# Fitting a minibinder to a NIPSNAP family protein

How does a small protein hold on to a surface that mixes charged side chains, hydrophobic patches and the exposed backbone of a strand? Charges need partners, nonpolar groups need cover, and backbone hydrogen bonds need close alignment, all at once. A NIPSNAP family protein from Devosia ginsengisoli poses this problem to a 94-residue minibinder.

The target's sequence, possibly one domain of the protein: MFVEQRVYTLKPGATPAFLDYYEQNGRAVQIGHLGNPVGYYSTEIGPLNQMVMSWYYASLDERTRKRQQLASDPEWMAYLKHAREWVTTQHTTILKPAPFFTEHLQAYIHRGRKS

The starting binder: SFQEEAAKELASIIIILEDGLEAVFQGIKVVIDLDGEKIDLSSKEHRKKALDAIEDRLNAIKKELKDNGVTSAAVLRQLEAAYKYLEKVKAETD

Predicted complex (target, then binder):
């Protein structure tokens, strides 16, 4: 199992507007392809103007397949055309959960019930 | 195992290439670390050099998988995806 962490650096003061834009235009389609995220954060102290998203995958093959599906969705492509109004840089990391955290992470993912 | 390490390396390459497409399409800065060198994929010149190194590495991985008789569908799909992304980024980079 793996967690993909994506860190977006935003223009100064842009975080509230970007979060609103994402919620209204990108969140549902992204979740529809990737499943529920395991984290949504913005920096409170430290490197400011960053949003952090974390996504769970059972395998690297699953990650690649799901992100290819997302990348070809016209709704997601339309969302991306305007994201640069707020986003300046992006970084991606693949994390392996520590052995003692995997049970908590799996329980969290399975409790992602909501119709 | 050899198969697990190949899958990780292919995923790393796929992520680099995905980030390269995002850098081009969105006009955002994407910085990666390739062989100890920081490369800005939004720079056409840096991207061209990175694509050459990536292609050489993909060709080596393909040969290693073939020489070791790897038949894992998951690994082979990752290899195919990596080449597809490579061609897309090359097409967006003169």
């Amino acid at each position: 199992m793996f967690v993909e962490q994506r860190v977006y650096t935003l223009k100064p003061g842009a975080t509230p507007a970007f979060l609103d834009y994402y919620e209204q235009n990108g969140r549902a389609v992204q979740i529809g392809h990737l499943g529920n995220p395991v984290g949504y954060y913005s920096t409170e102290i430290g490197p400011l103007n960053q949003m952090v998203m974390s996504w769970y995958y059972a395998s690297l093959d699953e990650r690649t397949r799901k992100r290819q599906q997302l990348a070809s969705d016209p709704e997601w492509m339309a969302y991306l055309k305007h994201a640069r109004e707020w986003v300046t840089t992006q970084h991606t990391t693949i994390l392996k959960p520590a052995p003692f955290f995997t049970e908590h992470l799996q329980a969290y993912i399975h409790r992602g019930r909501k119709s | 195992s050899f198969q697990e390490e190949a899958a990780k390396e292919l995923a790393s390459i796929i992520i680099i290439l995905e980030d390269g497409l995002e850098a081009v399409f969105q006009g955002i800065k994407v910085v990666i670390d390739l062989d100890g060198e920081k490369i800005d994929l939004s720079s056409k010149e840096h991207r061209k050099k990175a694509l050459d190194a990536i292609e050489d590495r993909l060709n080596a991985i393909k040969k290693e998988l073939k020489d070791n008789g790897v038949t894992s569908a998951a690994v082979l799909r990752q290899l195919e995806a990596a080449y597809k992304y490579l061609e897309k980024v090359k097409a967006e980079t003169d």

Every structure and every effect on binding here comes from a prediction model's assessment of the interface, and none is measured. Each trial makes a change in the binder and compares it with the current lead, which at first is the starting design.

## Helix 3 and the target's helical face

What happens with Ala81Val, where a small alanine in the binder's helix 3 only grazes the target's Thr64 and Gln68? Predicted binding is essentially unchanged, and the starting design stays. Valine rests against both residues, but the binder's Arg77 also comes near the target's Arg65, and that repulsion may offset any gain.

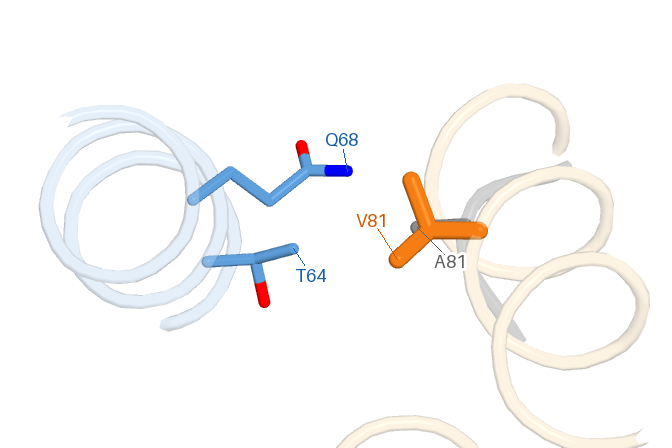
Ala81Val beside Thr64 and Gln68, with the old side chain in gray, the new one in orange and the target's residues in blue. Throughout, dashed lines are the polar contacts of just the one model drawn; only those that persist from model to model count as bonds in the text.

The binder's Arg77 forms a salt bridge with the target's Asp61, so what does Arg77Ile do? It scores about level with the current lead and is not kept. Isoleucine finds no lasting contact with the target, which suggests that this bridge contributes little on balance.

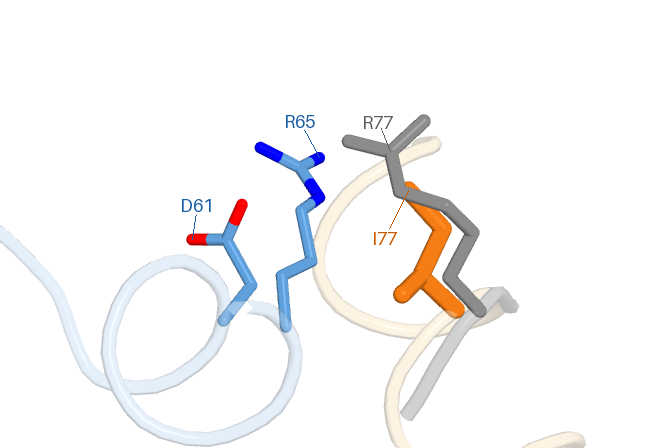
Arg77Ile with the target's Asp61 and Arg65.

## Helix 1 and the strand that follows it

In the binder's helix 1, Glu18 pairs with the target's Arg63 while lying near the like-charged Glu4. How does the neutral Glu18Asn fare? Predicted affinity falls steeply, and the model cannot place the binder with confidence. There are no reliable new contacts to read, but a shorter, uncharged side chain presumably cannot replace the bridge to Arg63.

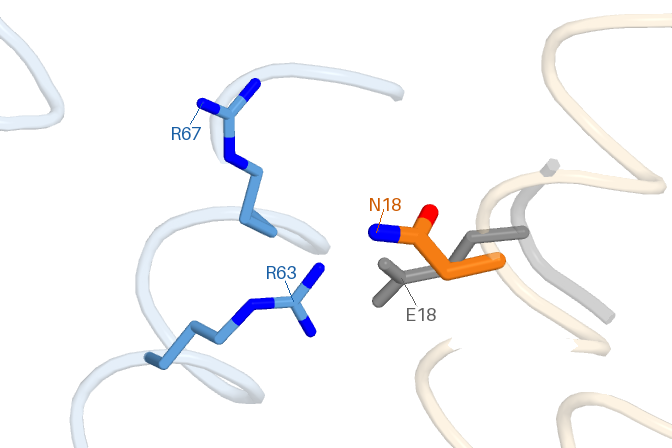
Glu18Asn with the target's Arg63 and Arg67.

Farther along helix 1, Gln26 lies against the target's Leu80. What follows when Gln26Gly removes the side chain? The predicted effect is strongly positive, and this design becomes the current lead. Glycine only brushes the target's Arg84, but its neighbours gather around that arginine: the binder's Phe25 and Ile28 press against it, and Glu22 moves its salt bridge there from the target's Arg6. The likely gain is room, or backbone freedom, for these contacts to form.

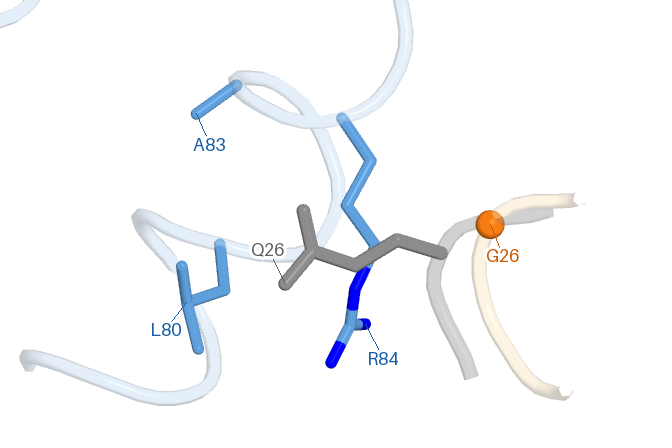
Gln26Gly with the target's Leu80, Ala83 and Arg84.

Lys29, in the binder's strand, makes backbone hydrogen bonds with the target's Thr88 and Gln90 and leans on Thr89. What does reversing its charge with Lys29Asp bring? The result is a far poorer predicted binder. Aspartate hardly reaches Thr88 and Thr89, the backbone bonds vanish, and the binder's Ile28 leaves the target's Arg84. Aspartate is short and generally ill suited to strands, so its shape may matter as well as its charge.

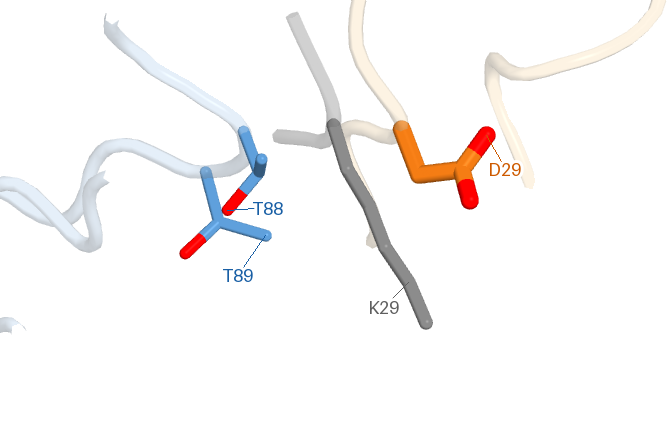
Lys29Asp with the target's Thr88 and Thr89.

The binder's Glu22 now holds the salt bridge to the target's Arg84. Where does Glu22Asn leave the design? It scores below the current lead. Asparagine hydrogen-bonds to the target's Arg84 and Gln90, but the binder loses the bond from Asp19 to the target's Thr92 and the backbone bond from Lys29 to Gln90. A short amide seems an incomplete substitute for the charged pair.

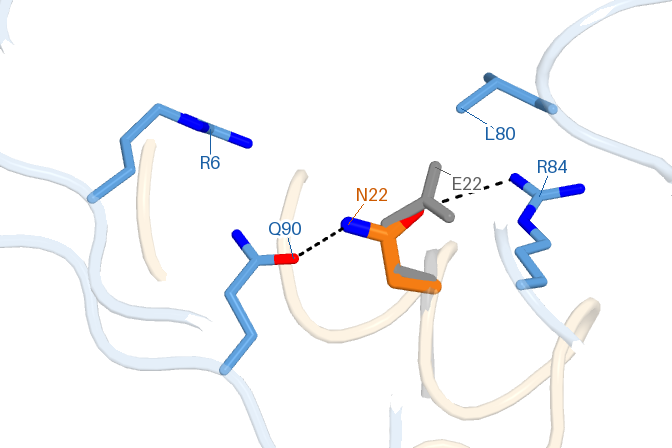
Glu22Asn with the target's Arg6, Leu80, Arg84 and Gln90.

And how does Lys29Arg compare, at the position that pairs with the backbone of the target's Thr88 and Gln90? Predicted affinity holds steady, so lysine stays. Arginine keeps both backbone bonds and the contact with the target's Thr89, suggesting that either long, positive side chain can serve.

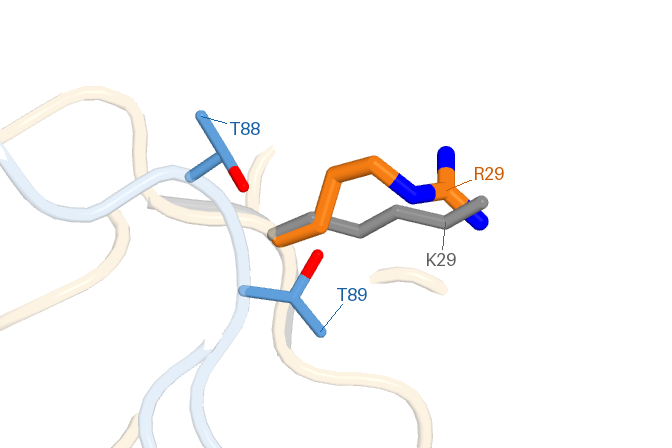
Lys29Arg with the target's Thr88 and Thr89.

## The two helices and the strand between them

In the current lead, the binder's Arg77 bridges to the target's Asp61 but also sits near its Arg65. What comes of Arg77Glu? Predicted binding is greatly reduced. Glutamate bridges to Arg65 but now faces the negative Asp61, and the binder's Ile14 loses contact with the target's Thr64. Since isoleucine was tolerated here, the cost probably comes from placing an acid beside Asp61 more than from losing the original bridge.

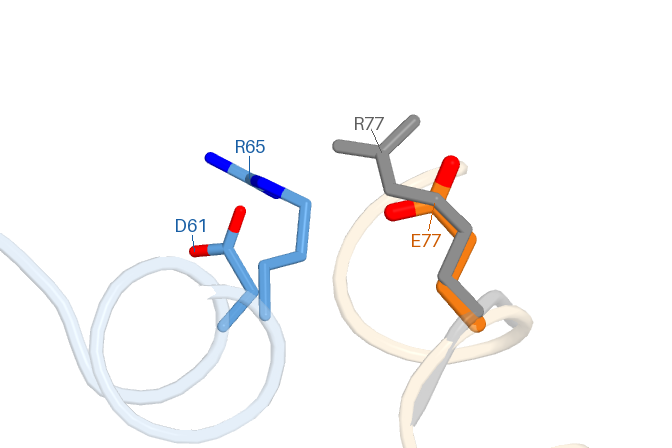
Arg77Glu with the target's Asp61 and Arg65.

Next door, the binder's Gln78 hydrogen-bonds to the target's Thr64. What does the nonpolar Gln78Leu make of this spot? The predicted effect is negligible, and the current lead stands. Leucine lies against the target's Asp61 and Thr64, apparently trading the hydrogen bond for packing of similar worth.

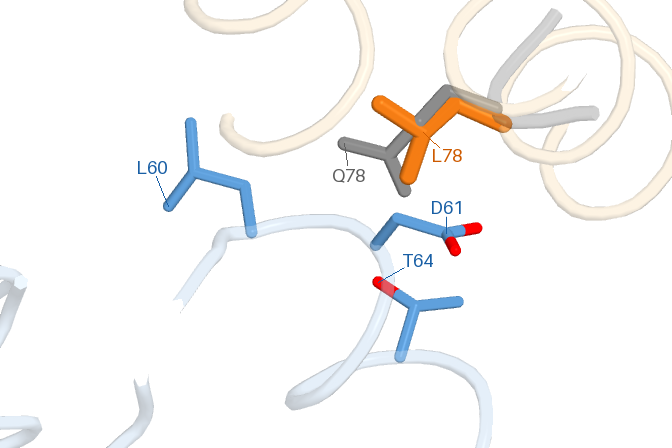
Gln78Leu with the target's Leu60, Asp61 and Thr64.

Val30, in the binder's strand, only skims the target's Gln90. How much does Val30Leu matter? It scores far below the current lead. Leucine touches Gln90 just as lightly, but the binder's Glu22 swaps the target's Arg84 for Arg6 and Gln90, Ile28 leaves Arg84, and Lys29 loses its backbone bond to the target's Thr88. Valine, branched close to the backbone, favors strands and may hold this whole segment in position.

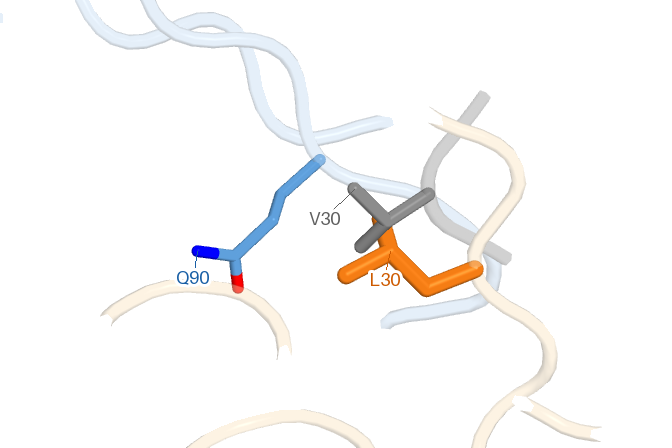
Val30Leu with the target's Gln90.

In helix 3, the binder's Ala74 sits against the target's Asp61. What does an aromatic ring do there, in Ala74Tyr? Predicted affinity falls. Tyrosine reaches the target's Leu60 as well as Asp61, so the contacts alone do not explain the drop, though the ring may be too bulky for so close an approach.

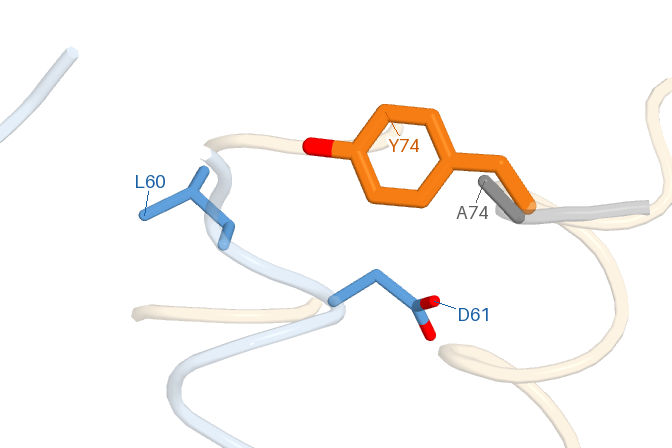
Ala74Tyr with the target's Leu60 and Asp61.

How does Glu18Trp fare, putting a large ring in place of the acid that pairs with the target's Arg63 near Glu4? The predicted effect is strongly negative, and no dependable arrangement of the complex emerges. A small polar residue and a large aromatic one both cost heavily here, which points to the salt bridge they both give up.

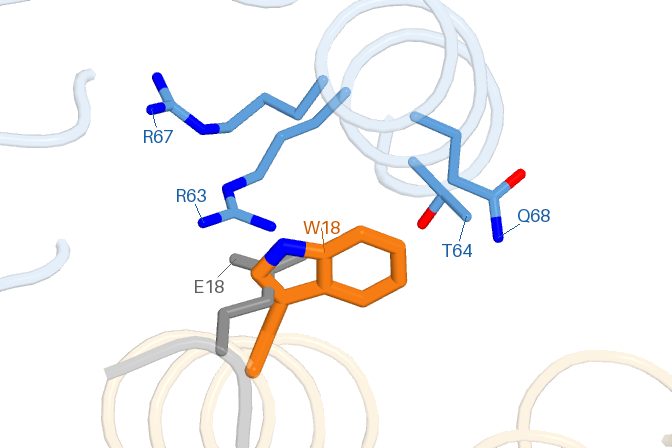
Glu18Trp with the target's Arg63, Thr64, Arg67 and Gln68.

The binder's Ala81 still makes only glancing contact with the target's Thr64 and Gln68, so what about Ala81Leu? This is a poorer predicted binder. Leucine meets both residues, but the binder's Gln78 loses its hydrogen bond to Thr64, Tyr85 comes off Gln68, and Glu18 is no longer near the target's Glu4. The gap seems able to take valine, while the longer leucine may push helix 3 away.

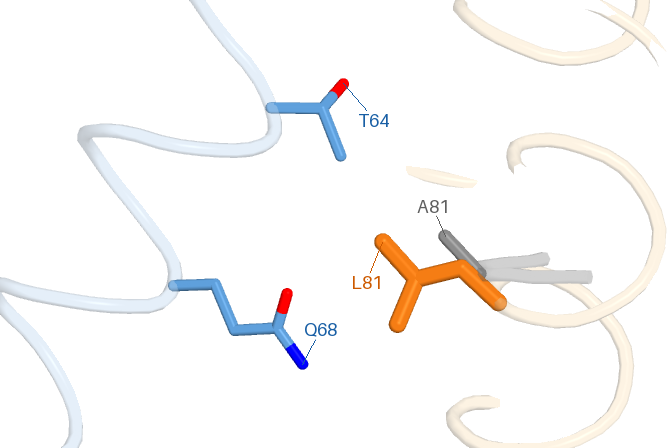
Ala81Leu with the target's Thr64 and Gln68.

## Around the target's Arg84, Asp61 and strand edge

The binder's Phe25 rests on the target's Arg84. What happens when Phe25Leu exchanges its ring for a smaller aliphatic group? Predicted binding is improved, and the change is carried into the current lead. Leucine keeps the contact with Arg84, while the binder's Ile14 slips off the target's Thr64. No new contact accounts for the gain; leucine may simply fit better along the arginine's hydrocarbon stem.

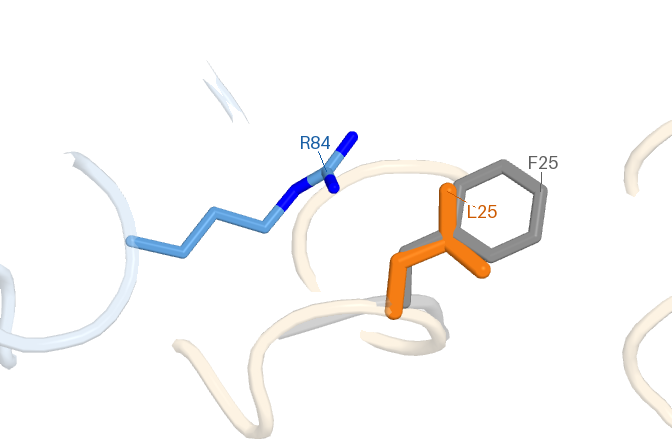
Phe25Leu with the target's Arg84.

What does Gln78Met offer in place of the glutamine's hydrogen bond to the target's Thr64? Predicted affinity rises, and this design takes over as the current lead. Methionine lies against the target's Leu60 and Asp61. Leucine at this position, tried on an earlier lead, missed Leu60 and brought no gain, so the advantage probably lies in an unbranched, flexible chain that can reach that hydrophobic residue.

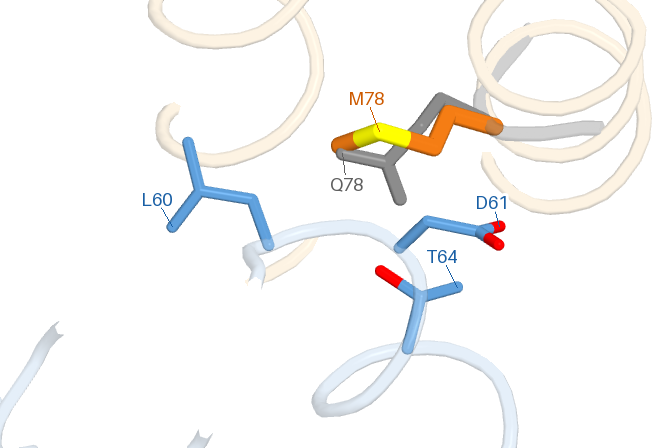
Gln78Met with the target's Leu60, Asp61 and Thr64.

Ala73, in the binder's helix 3, has no persistent contact with the target. What is the effect of adding a charge through Ala73Glu? Predicted binding is about the same, and alanine is retained. Glutamate finds no partner either, as expected of a position outside the interface.

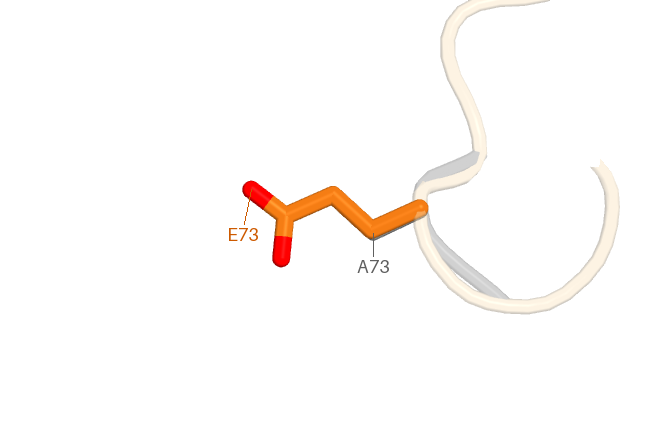
Ala73Glu, with no target residue close enough to be drawn.

In the loop before the binder's strand, Ile28 nestles among the target's Arg84, Val87, Thr89 and Gln90. How does Ile28Tyr compare? It scores below the current lead. Tyrosine keeps all those neighbours and adds both a contact with the target's Thr88 and a hydrogen bond to Gln90. These additions leave the decline unexplained, although a flat, partly polar ring may suit the space less well than compact isoleucine.

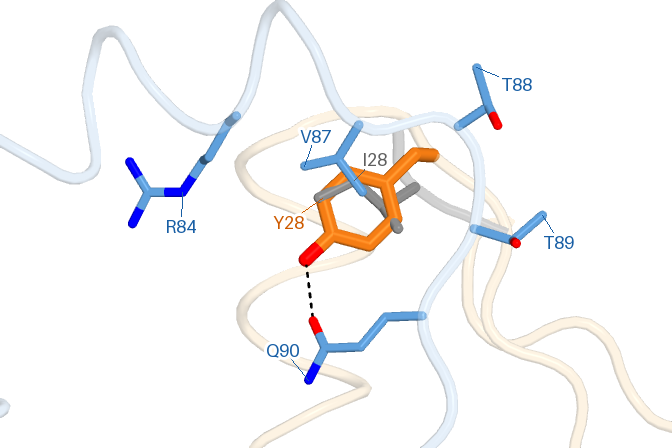
Ile28Tyr with the target's Arg84, Val87, Thr88, Thr89 and Gln90.

What does Lys29Leu do, where lysine leans on the target's Thr89 and bonds through its backbone to Thr88 and Gln90? Predicted affinity falls sharply. Leucine keeps the contacts with Thr88 and Thr89 but loses the bond to Gln90, and the binder's Ile28 also parts from Gln90. With arginine tolerated and both aspartate and leucine costly, the pairing appears to depend on a long, positive side chain, though length and charge cannot be separated here.

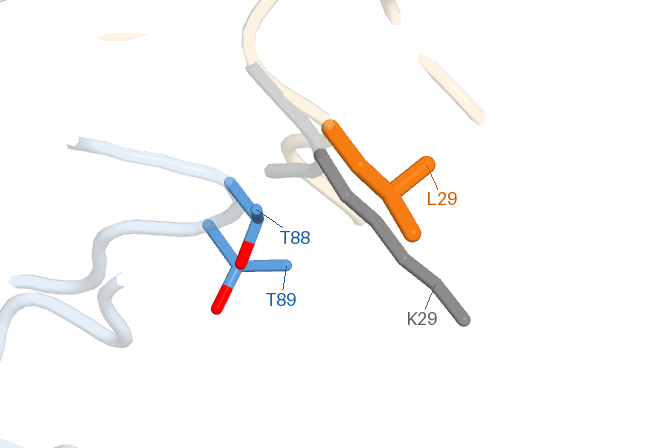
Lys29Leu with the target's Thr88 and Thr89.

## The interface as a whole

The best design carries Phe25Leu + Gln26Gly + Gln78Met. It is a far better predicted binder than the starting design, and its interface is modelled with confidence.

Its sequence: SFQEEAAKELASIIIILEDGLEAVLGGIKVVIDLDGEKIDLSSKEHRKKALDAIEDRLNAIKKELKDNGVTSAAVLRMLEAAYKYLEKVKAETD

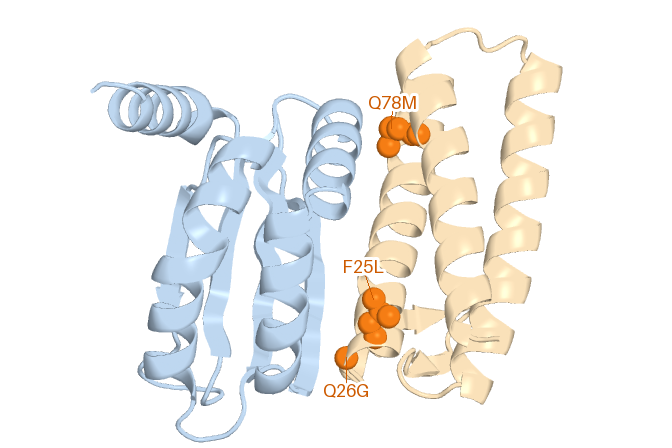
The whole final complex, with the target in pale blue, the binder in pale orange and the side chains that differ from the start as orange spheres.

So what does this target want? Along helix 1, the predictions favor acids facing its arginines: the binder's Glu18 opposite Arg63 above all, and Glu22 opposite Arg84. The binder's Asp19, bridging to the target's Arg6, and Ile15, resting on its Arg63, Thr92 and Ile94, also contribute contacts but were not varied.

Around the target's Arg84, the predictions favor glycine at binder position 26, with the aliphatic Leu25 and Ile28 against the arginine. Beside the target's Thr88 to Gln90, they favor intact backbone pairing, supported by lysine or arginine at binder position 29 and valine at 30. On helix 3, they favor a flexible methionine at 78 reaching the target's Leu60, with small residues at 74 and 81.

In the binder, the predictions argue against removing the acids at 18 and 22, placing an acid at 77 beside the target's Asp61, putting aspartate or leucine at 29 or leucine at 30, and adding bulk at 28, 74 or 81, even where that bulk touches more of the target.